# Design review: an antibody Fv against elongation factor 1-beta

The target is elongation factor 1-beta from candidate division MSBL1.

Target sequence: MSEVAVTLQIMPDGTEIDLDKLEEKVKKAIEVESLKREPVAFGLESLRVITVIPDASGGTDKIEEKILAIDGVQNVKVTDVRRLL

Starting Fv, each chain numbered sequentially: VH: QVQLVQSGAEVKETGESLNISCKVSGNSFTDDFISWVRQMPGNGLEWMGRINPRTSITNYRPSFQGHVTISADKSTSTAYLQWRSLKASDTAMYYCARIGDPDPEDDGFVYAMDIWGQGTMVTVSS VL: EIVMTQSPLTLPVTPGAPASISCRSSQSLLESNGYNFLDWYLQKPGQSPQLLIYLDNNRFSGVPDRFSGSGSGTDFTLKISRVEAEDVGVYYCMQSLYSQDFGQGTRLEIK

This is the structural model for those sequences.
């Protein structure tokens, strides 16, 4: 079964969100291959997360739903999907 | 499409209170930030502060902290700039601007002041 | 607070000629993700400011391709390849990294 690497950007609700705690919640919700903080603007930071899922999982909708359900998450975008061979 | 419509021009006296408004239509009010920008007569643009309508958290340029209050009302999709006691030096044009994604189809999260209100002229006489 | 310094403050241009506006920041606007947090605005006479360029070199929707931004770190340039009468106004750079600090403005005039 082939796998895909999915890159997500996760936007917190605002500058008041504790990013250490948010990262912990993300790691509990999905399998994390890498996670780093990126500046966005106006003192805001987003989380860039790479996760690996089975190619047959039917897209990224389930992962996006899991992330959006986390307290302190404003939004999530899939920015890259790459097949792993 | 998003529009920002500001309240009309004001002529006031020193010491009076004032509340000017910025009504947002077309998009969810709570998805973006609202900034207030001052332009004194014959001068450039000066950022005053911004509000996150989702959380009601404000950030002010320090020189405006305590002189003005920025607030938002989710039920009317309206942001406010308020003075308790106006000074003559408050005579200026005041703009609100949305801080949102200038290209929402693009990858990632990007923010800019992409949509501006028409401005509210405030004249304060002694 | 980041000090934004524009030059020139007034720029008279013959119609059809190129124009170049400089913006310098007191500290680097380049971040680890490769973005420069520098935006450009135009305020035409009697109008609200409008976004032209965001993140140094991205044209906002509807902005003609004769406008381009370039630079990195502390030094940025807005270029207009061929100035038209409708380009008259005051141009502002602004840093968007933390607070929102505007340059003092460059007034473009047709001579």

All structures and outcomes here are computed predictions, unverified by measurement.

## Candidate 1

The replacements are light S96→N, L97→F and Y98→V. S96 and L97 form backbone hydrogen bonds with the target's F42–G43 loop, which Y98 only grazes. This set seems inconsequential for predicted binding, so the starting design remains the current lead.

Light N96 and F97 add packing against target A41 and P39, perhaps offsetting a lost backbone bond to F42.

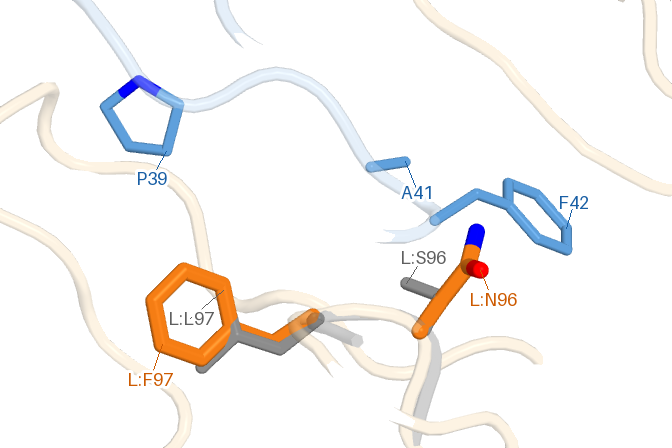
Light L97→F and S96→N beside target P39, A41 and F42, with old side chains gray, new ones orange and target residues blue. Here and below, any dashes link polar atoms that lie close in one sampled model; a bond that most other predictions lack is treated as absent in the text.

## Candidate 2

Heavy N52→D and R54→K accompany light E31→Q. N52 hydrogen-bonds to target D13's backbone, R54 forms a salt bridge with D13, and E31 touches target P39. The replacements are predicted to make the Fv bind worse than the current lead.

Both bonds to target D13 disappear, while light Q31 keeps its contact. Placing one aspartate near another probably causes repulsion.

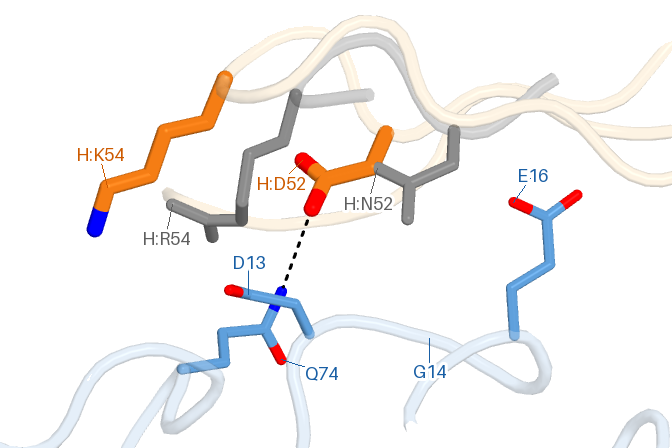
Heavy R54→K and N52→D near target D13 and Q74.

## Candidate 3

This candidate combines heavy D106→G and Y111→L with light E31→A. D106 grazes target K77, Y111 covers target M11, V40, F42 and L44, and E31 meets target P39. The computed outcome is positive for binding, and this becomes the current lead.

Heavy L111 retains target V40 and F42, and light A31 retains P39. Contacts alone do not explain the gain; shedding two negative charges may suit this acidic target.

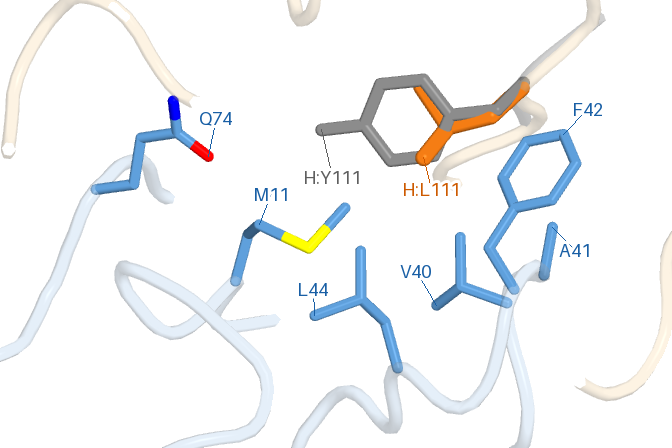
Heavy Y111→L among target M11, V40, F42 and L44.

## Candidate 4

The heavy chain takes T30→I, N52→D and F109→D. T30 skims target Q74, N52 bonds to target D13, and F109 lies across target Q9–M11, V40 and N75–K77. Versus the current lead, this variant is predicted to be a far weaker binder.

No reliable bound arrangement emerges. Burying a charge where the ring sat is probably costly, though heavy D52 may contribute.

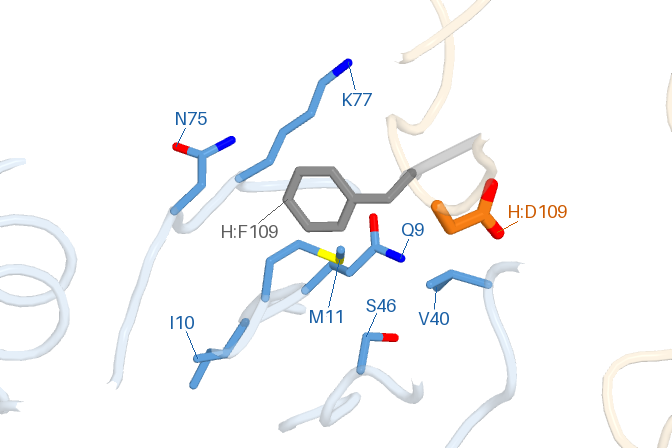
Heavy F109→D facing target Q9, M11, N75 and K77.

## Candidate 5

Heavy D107→T alters a marginal contact with target T79, and light Q100→V a residue resting against target F42. In the current lead, the pair appears to leave predicted binding about level and is not kept.

Light V100 still meets target F42. Light L97 loses its backbone bonds, but extra packing elsewhere may compensate.

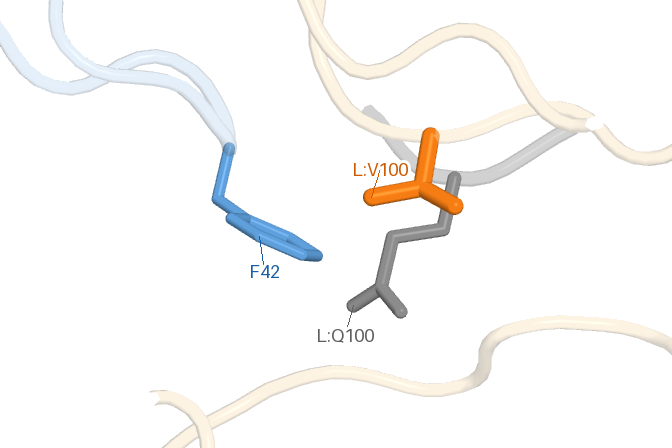
Light Q100→V beside target F42.

## Candidate 6

Heavy L111→F joins light F37→M and S99→G. L111 contacts target V40 and F42, F37 spans target P39–A41, and S99 brushes F42. Together they make the modelled binding worse than the current lead's.

Heavy F111 adds target M11 and L44, but light M37 holds only V40 and light L97 loses its backbone bonds. The light-chain losses probably outweigh the added packing.

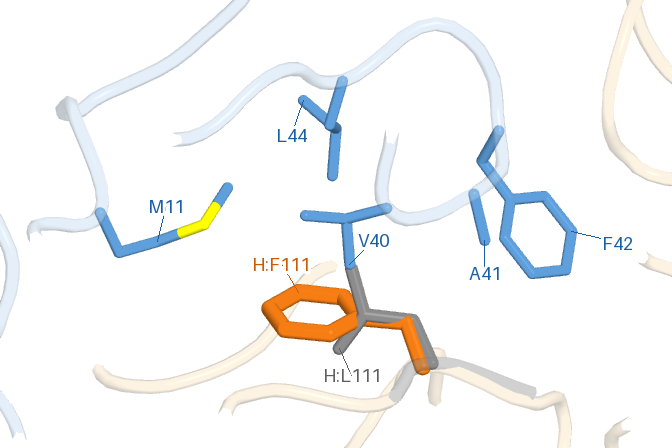
Heavy L111→F among target M11, V40, F42 and L44.

## Candidate 7

The replacements are heavy R54→L and light Y98→T. R54 pairs with target D13 and touches Q74, while Y98 has a backbone bond to target G43. Computed against the current lead, the outcome is flat for binding, and neither is retained.

Heavy L54 rests against target D13, and light T98 loses the backbone bond. The salt bridge therefore looks dispensable here.

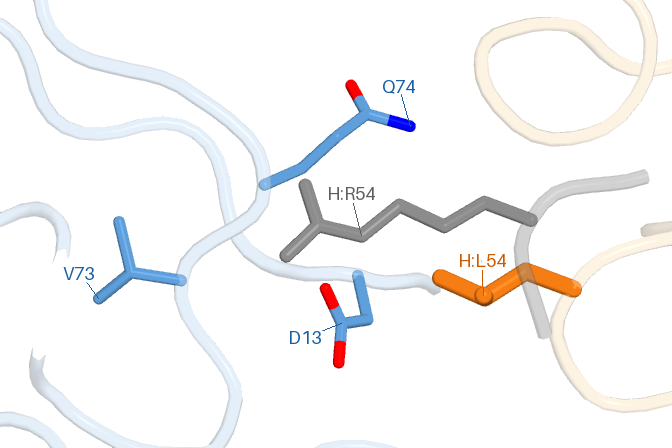
Heavy R54→L near target D13, V73 and Q74.

## Candidate 8

Heavy R54→K and I57→L change the residues contacting target D13 and Q74, and target E16, respectively. This variant is expected to bind more strongly than the current lead and takes its place.

Heavy K54 keeps the salt bridge and adds a hydrogen bond to target V73's backbone, while heavy L57 still meets E16. The extra bond may help, although neither replacement is isolated. Lysine's fit here points to heavy N52→D as candidate 2's likelier problem.

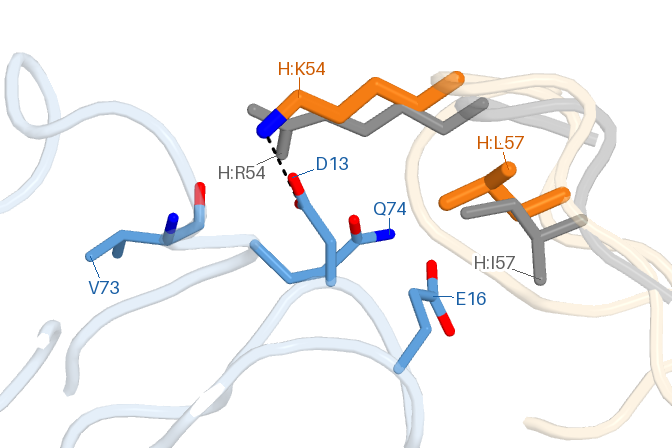
Heavy R54→K and I57→L with target D13, E16 and V73.

## Candidate 9

The heavy chain takes L57→V, F109→L and L111→Q. L57 touches target E16, F109 spans the target strands bearing M11 and K77, and L111 contacts target M11, V40 and F42. The combination seems favorable to predicted binding and becomes the current lead.

Heavy V57 and Q111 preserve their contacts, while heavy L109 packs against only target Q9 and M11. Heavy D103 gains a backbone bond to target K77 and heavy M113 reaches target F42, so the loop may settle better overall.

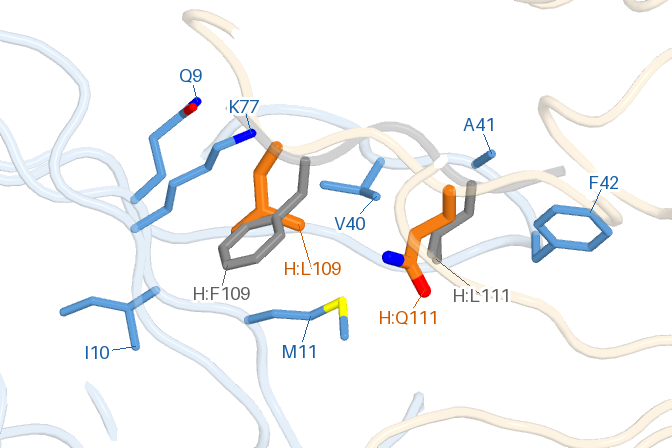
Heavy F109→L and L111→Q against target Q9, M11, V40 and F42.

## Candidate 10

Heavy D101→W comes with light N33→D and Y98→A. D101 forms a salt bridge with target K77, N33 hydrogen-bonds to target P39's backbone, and Y98 grazes target F42 and G43. These replacements are predicted to make the current lead bind far worse.

Heavy W101 meets target M11 and V40, but the salt bridge is gone. Light D33 loses its bond, as aspartate cannot donate to a backbone carbonyl. Both losses plausibly matter.

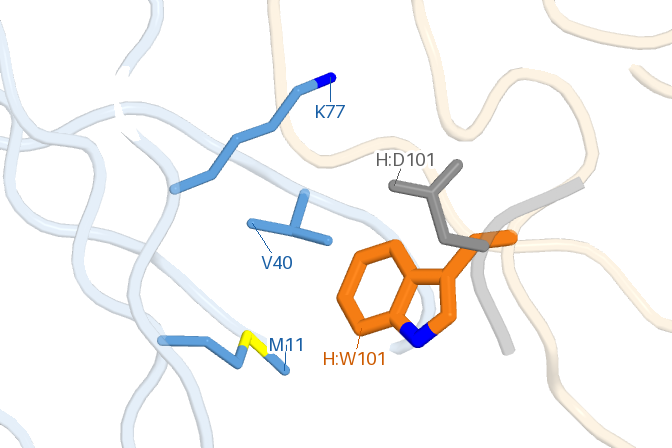
Heavy D101→W near target M11, V40 and K77.

## Candidate 11

Heavy T30→K and D101→P accompany light F37→I. T30's backbone bonds to target Q74, D101 pairs with target K77, and F37 covers target P39–A41. Against the current lead, the computed outcome is strongly negative for binding.

The complex is too uncertain to interpret. Proline cannot form the salt bridge and may distort the loop, while isoleucine lacks the ring's flat face.

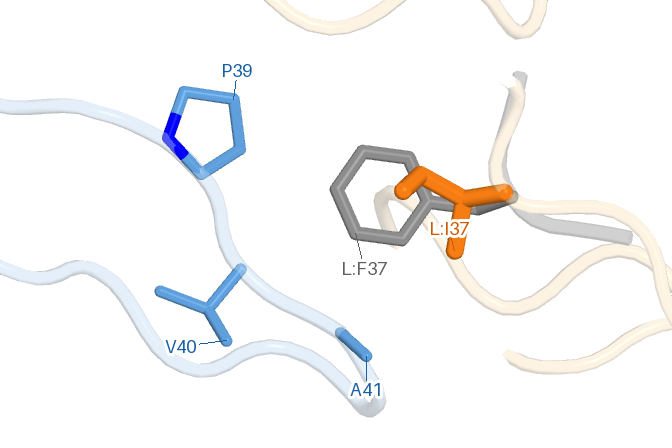
Light F37→I beside target P39, V40 and A41.

## Candidate 12

This candidate carries heavy R50→E and L109→Y with light F37→M. R50 hydrogen-bonds to target F42's backbone, L109 touches target Q9 and M11, and F37 covers target P39–A41. Versus the current lead, it is modelled as a much weaker binder.

Heavy Y109 adds hydrogen bonds to target N75 and K77, but heavy E50 loses the F42 bond and light M37 releases target P39. A loosened hold on that stretch is a likely cause.

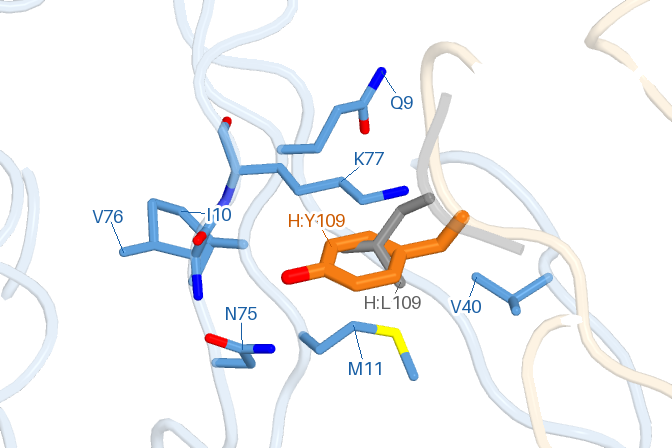
Heavy L109→Y facing target Q9, M11, N75 and K77.

## Candidate 13

Heavy D101→T changes the partner of target K77, while light N33→E and F37→W change residues holding target P39–A41. Placed in the current lead, the set appears highly unfavorable to predicted binding.

No dependable placement is found. Loss of the salt bridge, loss of a hydrogen-bond donor and crowding by tryptophan are all possible causes.

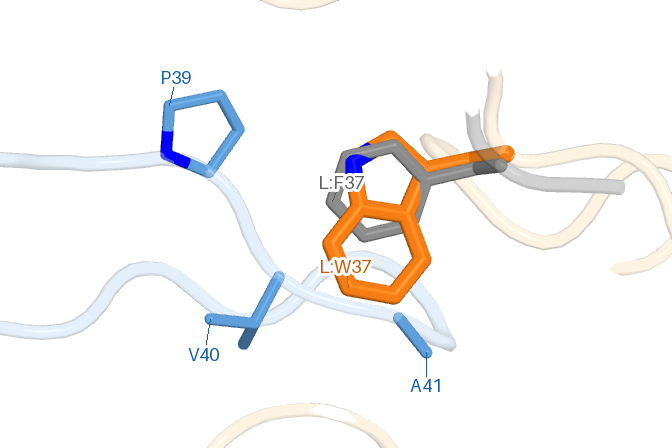
Light F37→W beside target P39, V40 and A41.

## Candidate 14

The heavy chain takes D32→G, N52→V and L109→I. D32 skims target Q74, N52 bonds to target D13 and Q74, and L109 meets target Q9 and M11. The Fv is expected to bind worse than the current lead.

Heavy I109 extends to target N75–K77, but heavy V52 merely touches target G14, and heavy K54 loses its bond to target V73. Added packing apparently cannot replace this polar network.

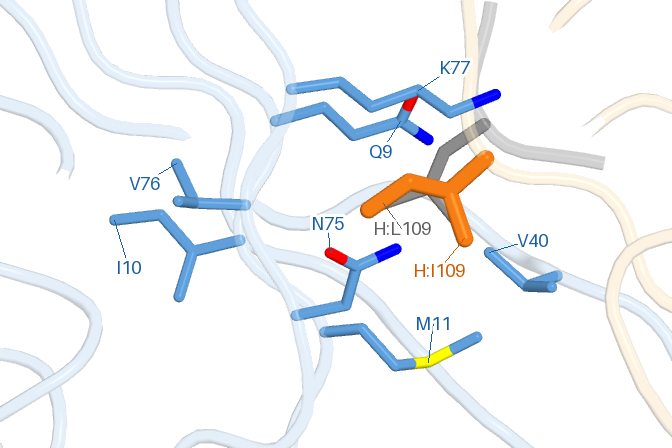
Heavy L109→I against target Q9, M11 and N75–K77.

## Candidate 15

Heavy K54→T joins light F37→L and Q100→G. K54 bonds to target D13 and V73, F37 covers target P39–A41, and Q100 touches target F42. Computed binding falls sharply relative to the current lead.

All three smaller residues lose most or all of their contact, probably because they cannot reach the target.

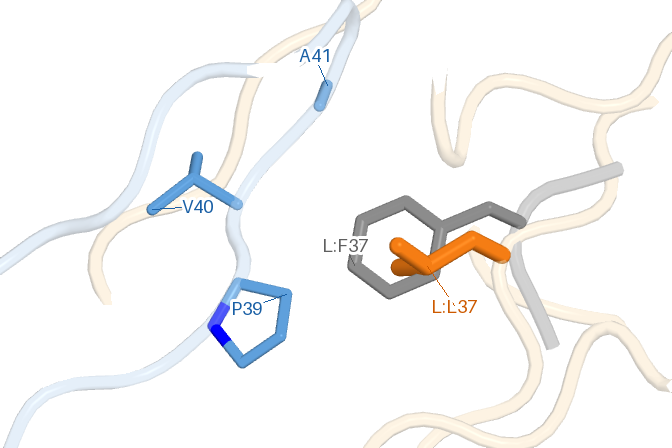
Light F37→L beside target P39, V40 and A41.

## Candidate 16

Heavy D31→T accompanies light N33→V and Y98→D. D31's backbone bonds to target Q74, N33 bonds to target P39, and Y98 brushes target F42 and G43. Versus the current lead, this is predicted to be the weaker binder.

Heavy T31 keeps its bond, though neighboring T30 loses one. Light V33 touches target E38 and P39 without the hydrogen bond, a plausible cost.

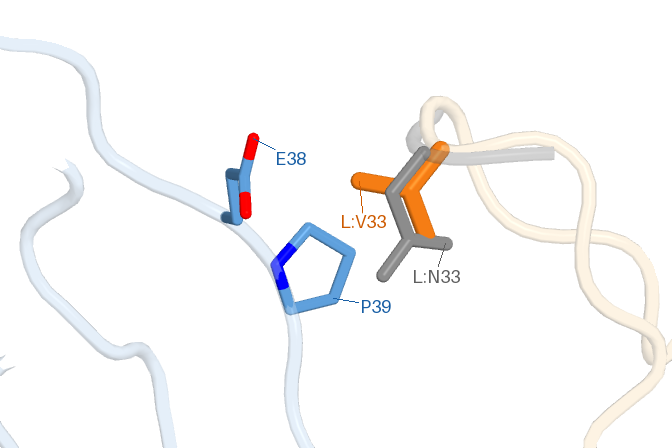
Light N33→V next to target E38 and P39.

## Candidate 17

The replacements are heavy G100→A, P102→V and L109→F. G100 and P102 make no consistent target contact, while L109 meets target Q9 and M11. The set seems favorable to predicted binding and becomes the current lead.

Heavy F109 spreads over target Q9–M11, V40 and N75–K77, and heavy D107 gains a salt bridge and backbone bond to target R48. Heavy A100 and V102 still lack steady contacts but may reshape the loop. Since candidate 9 improves with the reverse replacement at heavy 109, the ring's value may depend on its neighbors.

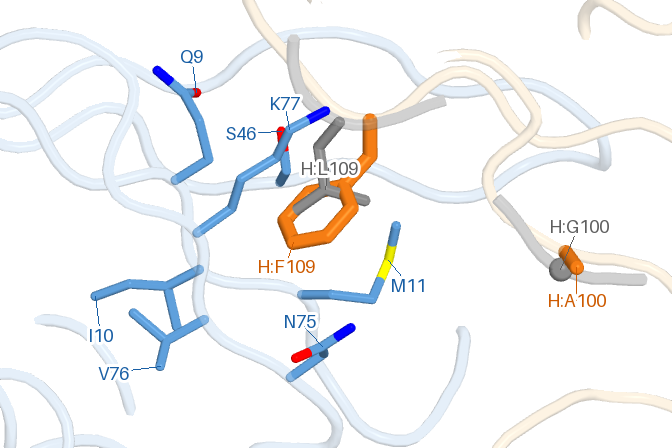
Heavy L109→F and G100→A with target Q9, M11 and N75–K77.

## What this target wants from a binder

Candidate 17 is the best design overall, predicted to bind far better than the start. It carries heavy R54→K, I57→V, G100→A, P102→V, D106→G and Y111→Q, plus light E31→A.

Final Fv: VH: QVQLVQSGAEVKETGESLNISCKVSGNSFTDDFISWVRQMPGNGLEWMGRINPKTSVTNYRPSFQGHVTISADKSTSTAYLQWRSLKASDTAMYYCARIADVDPEGDGFVQAMDIWGQGTMVTVSS VL: EIVMTQSPLTLPVTPGAPASISCRSSQSLLASNGYNFLDWYLQKPGQSPQLLIYLDNNRFSGVPDRFSGSGSGTDFTLKISRVEAEDVGVYYCMQSLYSQDFGQGTRLEIK

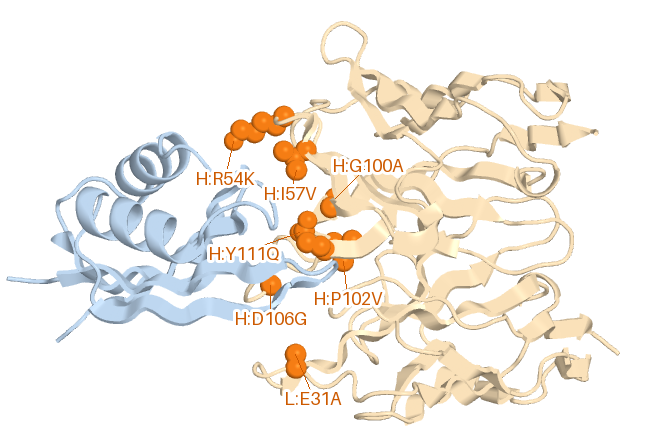
The final complex, with the target pale blue, the binder pale orange and side chains differing from the start as orange spheres.

The predictions favor a hydrophobic residue, phenylalanine or leucine, at heavy 109 against the strands around target M11, and phenylalanine at light 37 over target P39–A41. They keep target F42 enclosed by heavy I99, Q111 and M113 and light M94 and Q100. Heavy 111 need not be aromatic.

Around this core they favor specific polar partners: heavy D101 for target K77, and the hydrogen-bond donors heavy N52, heavy R50 and light N33 for the backbones of target D13, F42 and P39, respectively. Lysine suits heavy 54, although leucine is tolerated.

The predictions disfavor acidic residues at heavy 50, 52 and 109 or light 33, and every tested substitute for heavy D101 or light F37. Because replacements always come in groups, each of these preferences is an inference.